The target is a bacterial CYTH domain-containing protein.

Target sequence: MGLEIERKFLVKKELLPKQLPEGDELEQGYLSVEPTVRVRLVTGHDGTRHAELTIKGRGQVSRPEFNYPIPHEDAEALLRMCSRTLRKVRRELGRFTLDHFRERDLWLAEIELGDERESFERPAWLAEEVTHDPDYSNSRLATPRRAG

Starting nanobody, numbered sequentially rather than by an antibody scheme: QVQLQESGGGLVQAGGSLRLSCAASERSFRVFAMGWFRQGPGKEREFAAAISRRGYVTYYADSVKGRFTISRDNDKNTVYLQMNSLKPDDTAVYYCAATLSSLGRYFAEERQYYYWGQGTQVTVSS

Predicted starting complex, target first:
Amino acid sequence: MGLEIERKFLVKKELLPKQLPEGDELEQGYLSVEPTVRVRLVTGHDGTRHAELTIKGRGQVSRPEFNYPIPHEDAEALLRMCSRTLRKVRRELGRFTLDHFRERDLWLAEIELGDERESFERPAWLAEEVTHDPDYSNSRLATPRRAG
Amino acid sequence: QVQLQESGGGLVQAGGSLRLSCAASERSFRVFAMGWFRQGPGKEREFAAAISRRGYVTYYADSVKGRFTISRDNDKNTVYLQMNSLKPDDTAVYYCAATLSSLGRYFAEERQYYYWGQGTQVTVSS
Repeated sequence: MGLEIERKFLVKKELLPKQLPEGDELEQGYLSVEPTVRVRLVTGHDGTRHAELTIKGRGQVSRPEFNYPIPHEDAEALLRMCSRTLRKVRRELGRFTLDHFRERDLWLAEIELGDERESFERPAWLAEEVTHDPDYSNSRLATPRRAG
Repeated sequence: QVQLQESGGGLVQAGGSLRLSCAASERSFRVFAMGWFRQGPGKEREFAAAISRRGYVTYYADSVKGRFTISRDNDKNTVYLQMNSLKPDDTAVYYCAATLSSLGRYFAEERQYYYWGQGTQVTVSS
């Protein structure tokens, strides 16, 4: 039983506010997609730094999940080992996180809900929901290493 | 690494209120979801409340729902637990905890939380 709901949306970027809050840099890579073995490095605009290794098993509702903090140096090395990576800038805008995938010029918005039926205000810049669209999963948005 | 320090515990009569605070190192607080756990005399540590990174999603154990309120102030690197209508069964050491992950189906499980405070004692007398 999931107790946290995240919903993901496309964004009408032309309708976003002209000035956006400062964002955090997220660099994320996959050592494996199935099972998921993911490395994430976050660098905040305020100097915040943290890194995480995530392992998720195949499964239904109750799949095994393991989340480990790791040293920043290890995350950097592990990211260089990943076959697919992504970089995005994550900002907070009202209740939404707003992710800009610079390599794809793609904007996605996400909202955390406490309940599947919780209502929320839909700003003008919110477009169609892609929560369950596999083309917009982070693993599918990741590109081959050295694409830059 | 995040260092967590609880404060605000003490002795209170049944029906009273206390507010616990948990101060965190300033470098990374806002990227963590936070939880409160408690361990009563002779009991295993149990979940009390959790709050998402941005504070919009909260969870409560059934035993405290309606009486306890978790909140956070990311500018002060602090998470709070407001405890009202206290009962003797609420007597426990209260621990603040942090996780790097979003709160998911495992928000009440201790193993999802990687950083822990030293705890603060709350004693509720009749």

All structures and binding outcomes here are predicted by computation, not measured.

## Trial 1: positions 100 and 106

Carrying Leu100 to Gln and Tyr106 to Trp, both in CDR3, the binder is predicted to bind more weakly than its parent, the starting design. Leu100 packs against the target's His50, Glu52 and Pro69, whereas glutamine keeps only His50. Trp106 retains the hydrogen bond to the backbone of target Arg63 and adds packing along Arg63 to Glu65. Lost packing at 100 may outweigh that gain, but the pair cannot be separated here. Neither is kept.

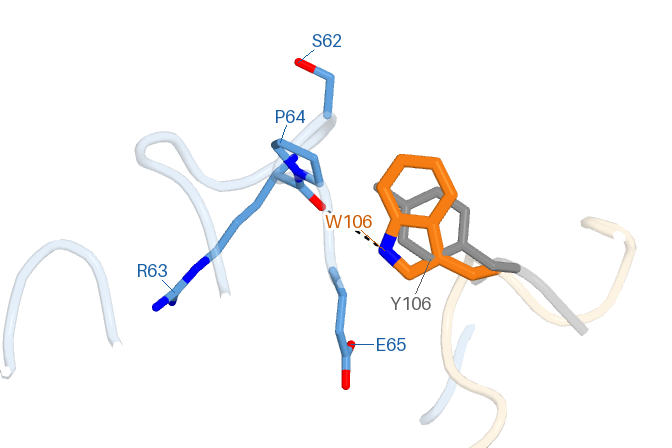
Tyr106 to Trp beside target Ser62 to Glu65, with the old side chain gray, the new one orange and target residues blue. Here and below, any dashes link polar atoms that lie close in one sampled model; the discussion ignores those that don't recur across predictions.

## Trial 2: position 114

The predicted effect of Tyr114 to Val, in CDR3, is positive. Tyrosine lies against the target's Asn67, Tyr68 and Pro69 and hydrogen-bonds to the Asn67 backbone. Valine touches only Pro69, but the binder's Leu100 now reaches Asn67 and Tyr68. The smaller side chain probably gives leucine room to settle against this strand. This design becomes the parent.

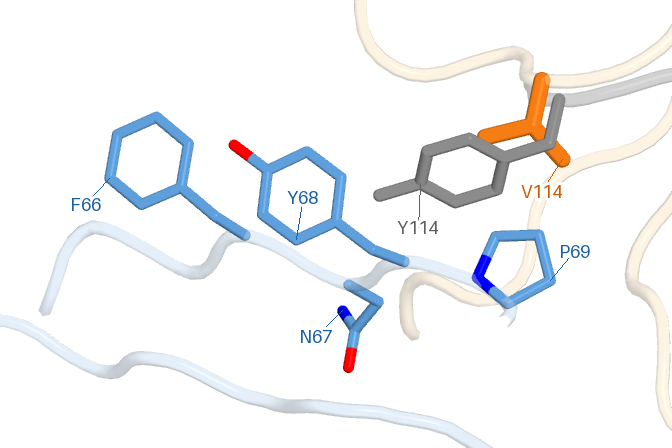
Tyr114 to Val beside target Phe66, Asn67, Tyr68 and Pro69.

## Trial 3: position 31

The Val31 to Phe mutation in CDR1 boosts predicted affinity. Valine touches only the target's His50, while the larger ring also covers Val42 and Thr48, plausibly burying more of the strand surface. The binder's Arg30 loses a hydrogen bond to target Thr48, but its Arg27 gains one to the Asp46 backbone, and Phe32 and Leu100 gain packing on His50 and Glu52, respectively. Phe31 is carried forward.

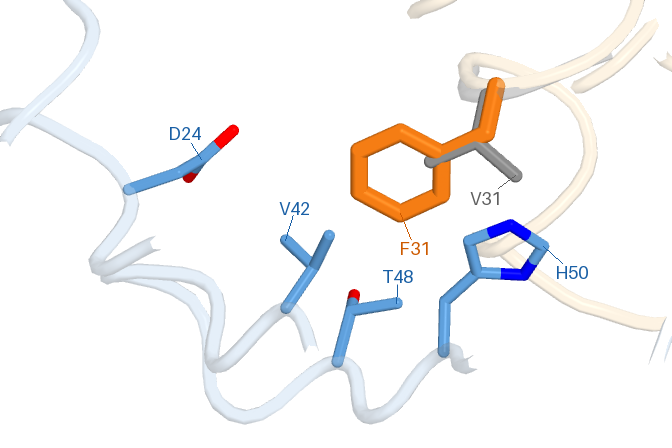
Val31 to Phe with target Asp24, Val42, Thr48 and His50.

## Trial 4: positions 52 and 56

The model estimates that Ser52 to Thr and Tyr56 to Ile, in CDR2, leave binding about the same. Threonine preserves serine's hydrogen bond to target Glu112 and adds packing there, and isoleucine rests on target Arg95 as tyrosine did. The binder's Arg54 loses its hydrogen bond to the Arg95 backbone. Small gains and losses may cancel, and the parent stays.

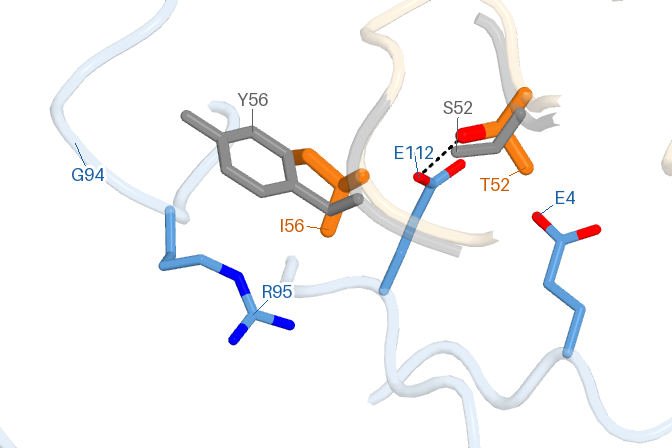
Ser52 to Thr and Tyr56 to Ile with target Glu4, Gly94, Arg95 and Glu112.

## Trial 5: position 32

With Phe32 to Tyr in CDR1, the predicted interaction roughly matches the parent's. Either ring packs against the target's His50, and the added hydroxyl finds no partner on the target. The mutation is not kept.

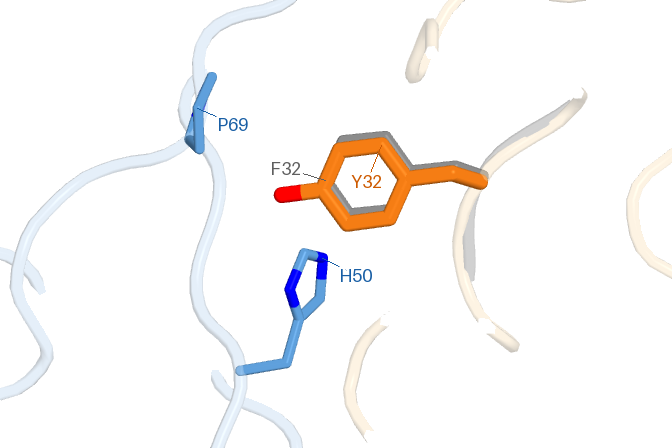
Phe32 to Tyr beside target His50 and Pro69.

## Trial 6: positions 28 and 30

The effect of Ser28 to Lys and Arg30 to Glu, in CDR1, is predicted to be strongly negative. In the parent, Ser28 only grazes the target, while Arg30 forms salt bridges with its Asp24 and Asp46. The variant cannot be placed reliably, so its contacts are unknown. Glutamate facing those aspartates would replace attraction with repulsion, a likely cause, although the lysine may contribute. Both are discarded.

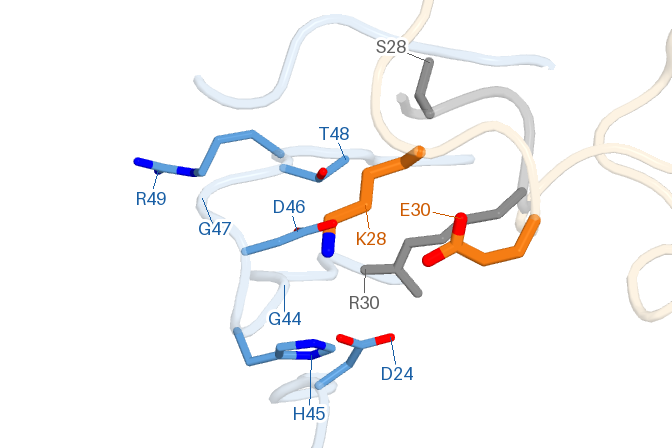
Ser28 to Lys and Arg30 to Glu, overlaid on the parent's pose, near target Asp24 and Gly44 to Arg49.

## Trial 7: positions 100 and 102

Together, Leu100 to Gln and Ser102 to Asn severely compromise predicted affinity. Glutamine hydrogen-bonds to the target's His50 and still packs on His50, Glu52 and Pro69, but loses leucine's contacts with Asn67 and Tyr68. Asn102 hydrogen-bonds to target Glu6, where serine only brushed Glu4. New hydrogen bonds need not pay for lost packing, since polar groups must shed water to form them. The parent stays.

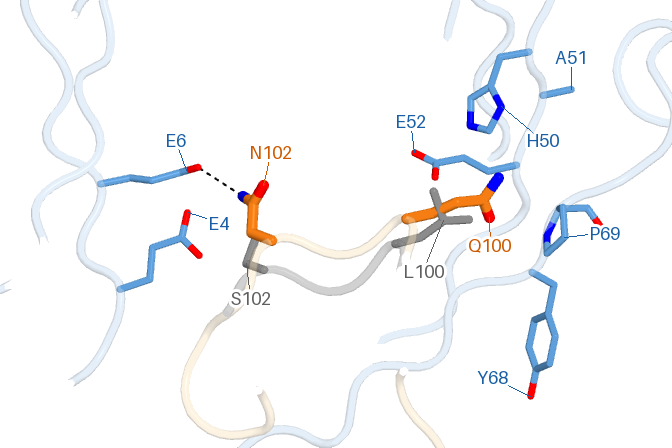
Leu100 to Gln and Ser102 to Asn with target Glu4, Glu6, His50, Glu52, Tyr68 and Pro69.

## Trial 8: positions 32 and 59

The model estimates that Phe32 to Tyr with Tyr59 to Arg improves binding. Position 32 packs on target His50 as before. In CDR2, Tyr59 has by now lost its original contacts with the target's Leu3 and Glu4, whereas arginine packs against target Gly114 and hydrogen-bonds to its backbone. Because Tyr32 alone was neutral in this same parent, the long, hydrogen-donating arginine probably supplies the gain. Both are carried forward.

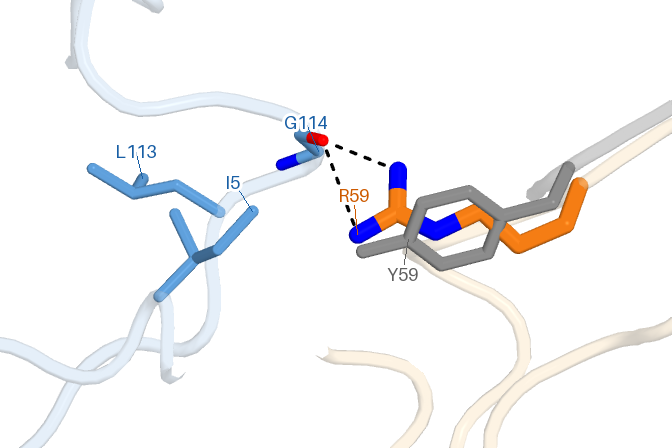
Tyr59 to Arg with target Ile5, Leu113 and Gly114.

## Trial 9: position 31

Carrying Phe31 to Tyr, the binder is expected to bind about as well as the parent. The ring still covers the target's Val42, Thr48 and His50, and the hydroxyl adds a hydrogen bond to Asp24. Meanwhile, the binder's Arg27 loses its bond to the target's Asp46 backbone. The ring seems to be what matters, and Phe31 stays.

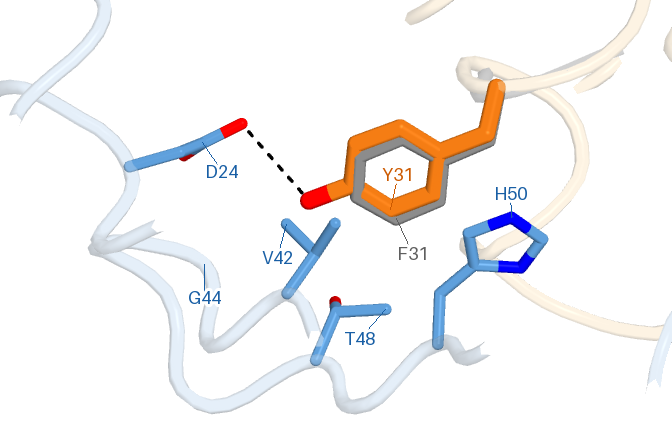
Phe31 to Tyr with target Asp24, Val42, Gly44, Thr48 and His50.

## Trial 10: position 100

The computed effect of Leu100 to Phe is negative. Phenylalanine touches the same target residues as leucine: His50, Glu52 and Asn67 to Pro69. However, the binder's Tyr32 comes off His50 and its Arg27 loses the Asp46 bond, while Tyr106 picks up target Pro64. The bulkier ring may displace CDR1, suggesting that shape matters here as well as hydrophobicity. Leu100 stays.

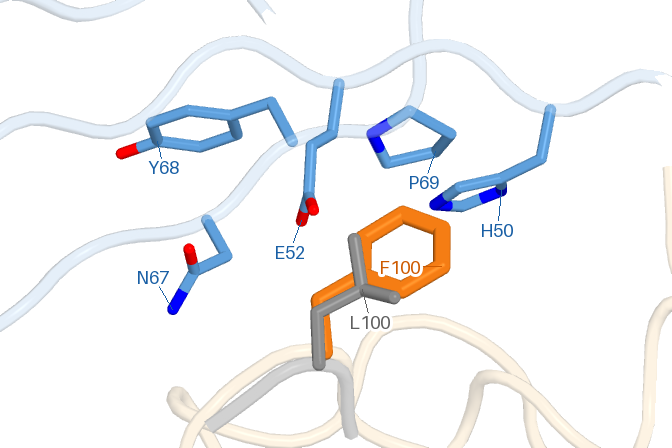
Leu100 to Phe with target His50, Glu52, Asn67, Tyr68 and Pro69.

## Trial 11: position 106

The Tyr106 to Val mutation sharply reduces predicted affinity. Tyrosine only skims the target's Ser62 and Arg63, and valine skims Met1 to Leu3, so direct contacts explain little. Elsewhere the interface shifts. The binder's Arg59 leaves target Gly114, Ser101 loses its hydrogen bond to Asn67, and Arg53 approaches the like-charged target Arg40, although new hydrogen bonds form to target Thr97 and Glu65. The aromatic ring may support the shape of CDR3, and it is retained.

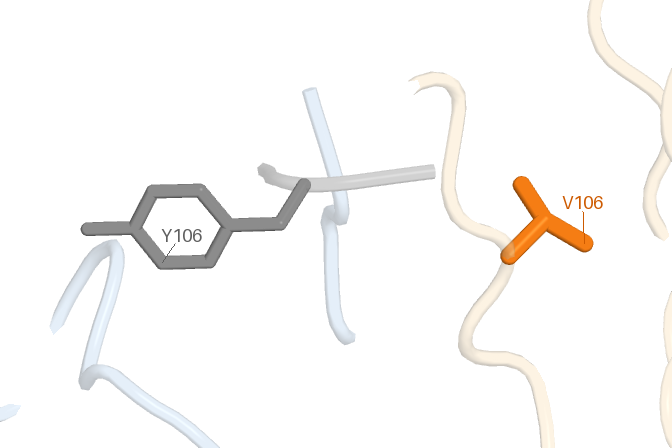
Tyr106 to Val, with the parent overlaid on the new pose and no target residue near enough to draw.

## Trial 12: positions 30 and 104

The model estimates that Arg30 to Tyr with Gly104 to Ile diminishes binding. Tyrosine replaces the salt bridges to target Asp24 and Asp46 with a hydrogen bond to Asp24, and the binder's Arg27 switches to a salt bridge with Asp46. In CDR3, isoleucine packs on target Leu3, which glycine hardly reached. The binder's Arg59 also loses its hold on Gly114. Removing the charge at 30 is a plausible cause, but neither mutation is isolated, and neither is kept.

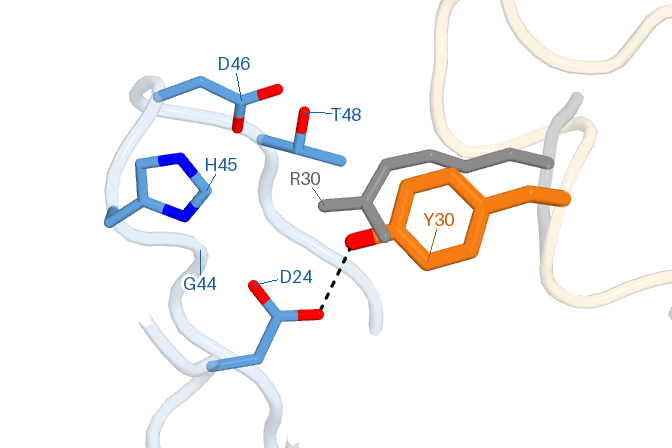
Arg30 to Tyr with target Asp24, Gly44, His45, Asp46 and Thr48.

## Trial 13: position 56

With Tyr56 to Asp, the predicted interaction is weaker than the parent's. Aspartate keeps the packing on target Arg95 and adds a salt bridge to it, but also sits close to target Glu112. Repulsion and the cost of desolvating a charge may outweigh the bridge, which fits the earlier tolerance of uncharged isoleucine. Tyr56 stays.

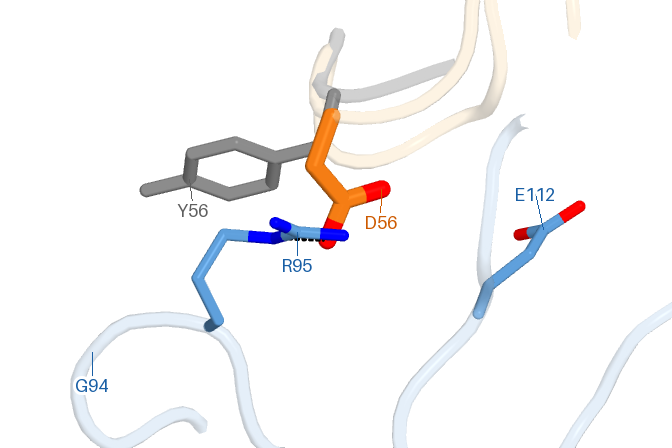
Tyr56 to Asp with target Gly94, Arg95 and Glu112.

## Trial 14: position 104

The predicted effect of Gly104 to Asp is neutral. Glycine makes only glancing contact with the target's Leu3, while aspartate packs against Ile5 without finding a charged partner. This position apparently has room for a side chain, but this one brings no benefit and is not kept.

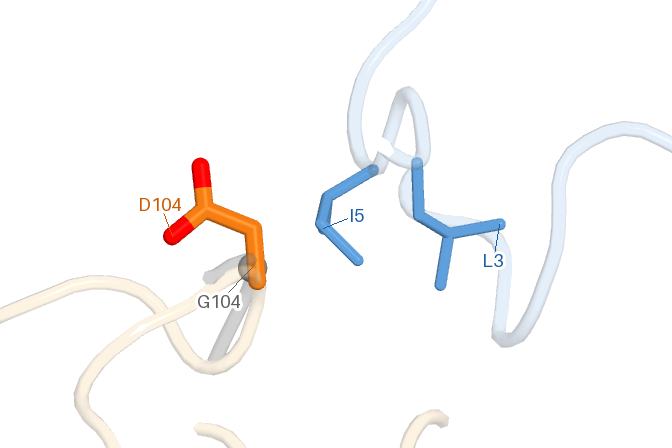
Gly104 to Asp beside target Leu3 and Ile5.

## Trial 15: position 100

The Leu100 to Gln mutation, now alone, greatly compromises predicted affinity. Glutamine keeps the target's Glu52 and Pro69 but loses His50, Asn67 and Tyr68. A new hydrogen bond from the binder's Arg105 to the backbone of target Val61 does not compensate. A polar amide seems a poor substitute for leucine on this patch, which may also explain trials 1 and 7. The parent stays.

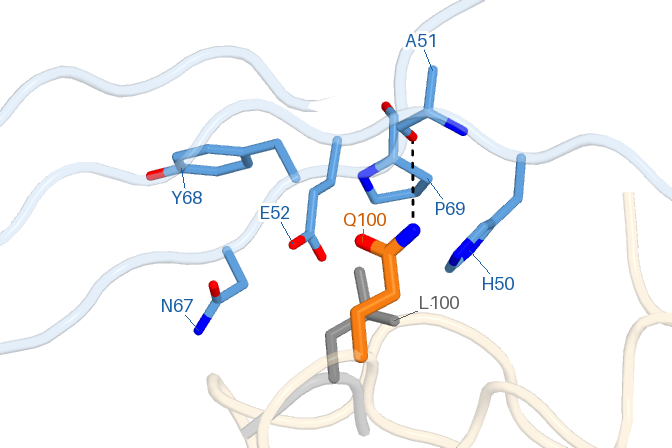
Leu100 to Gln with target His50, Ala51, Glu52, Asn67, Tyr68 and Pro69.

## Trial 16: position 111

The model estimates that Arg111 to Pro, in CDR3, leaves binding essentially unchanged. Arginine sits at the fringe of the interface, near the target's Glu65 and Phe66, and proline makes no lasting contact. There is probably little to lose here, and the parent stays.

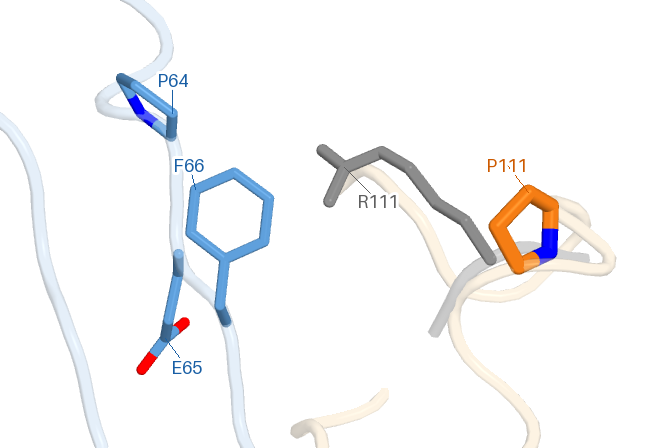
Arg111 to Pro near target Pro64, Glu65 and Phe66.

## The resulting design

The best design is the one from trial 8, carrying Val31 to Phe, Phe32 to Tyr, Tyr59 to Arg and Tyr114 to Val. It is predicted to bind far better than the start, with a confidently modelled interface.

Final sequence: QVQLQESGGGLVQAGGSLRLSCAASERSFRFYAMGWFRQGPGKEREFAAAISRRGYVTRYADSVKGRFTISRDNDKNTVYLQMNSLKPDDTAVYYCAATLSSLGRYFAEERQYVYWGQGTQVTVSS

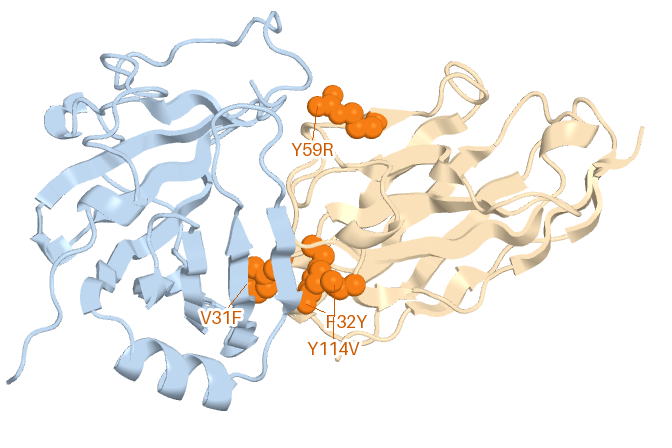
The final complex, with the target pale blue, the binder pale orange and the side chains that differ from the start as orange spheres.

## What this target wants from a binder

The predictions favor well-fitted hydrophobic packing around the target's His50 and Asn67 to Pro69. That means leucine at binder position 100, an aromatic ring at 31, either phenylalanine or tyrosine at 32, and the smaller valine at 114.

Around this patch, they favor arginine at 59 to reach the target's Gly114 backbone, and probably at 30 to pair with Asp24 and Asp46, though 30 was never changed alone. The binder's Arg54 bridges to target Glu92 and bonds to the backbone of Gly94 to Phe96, while Val57 packs along Glu112 to Gly114, but neither was varied. Position 56 seems to suit an uncharged side chain, and Tyr106 appears worth keeping despite its light contact.

The predictions argue against glutamine or phenylalanine at 100, valine at 106, aspartate at 56 and probably an acid at 30. An extra hydrogen bond or salt bridge is not enough if it costs packing or brings like charges together.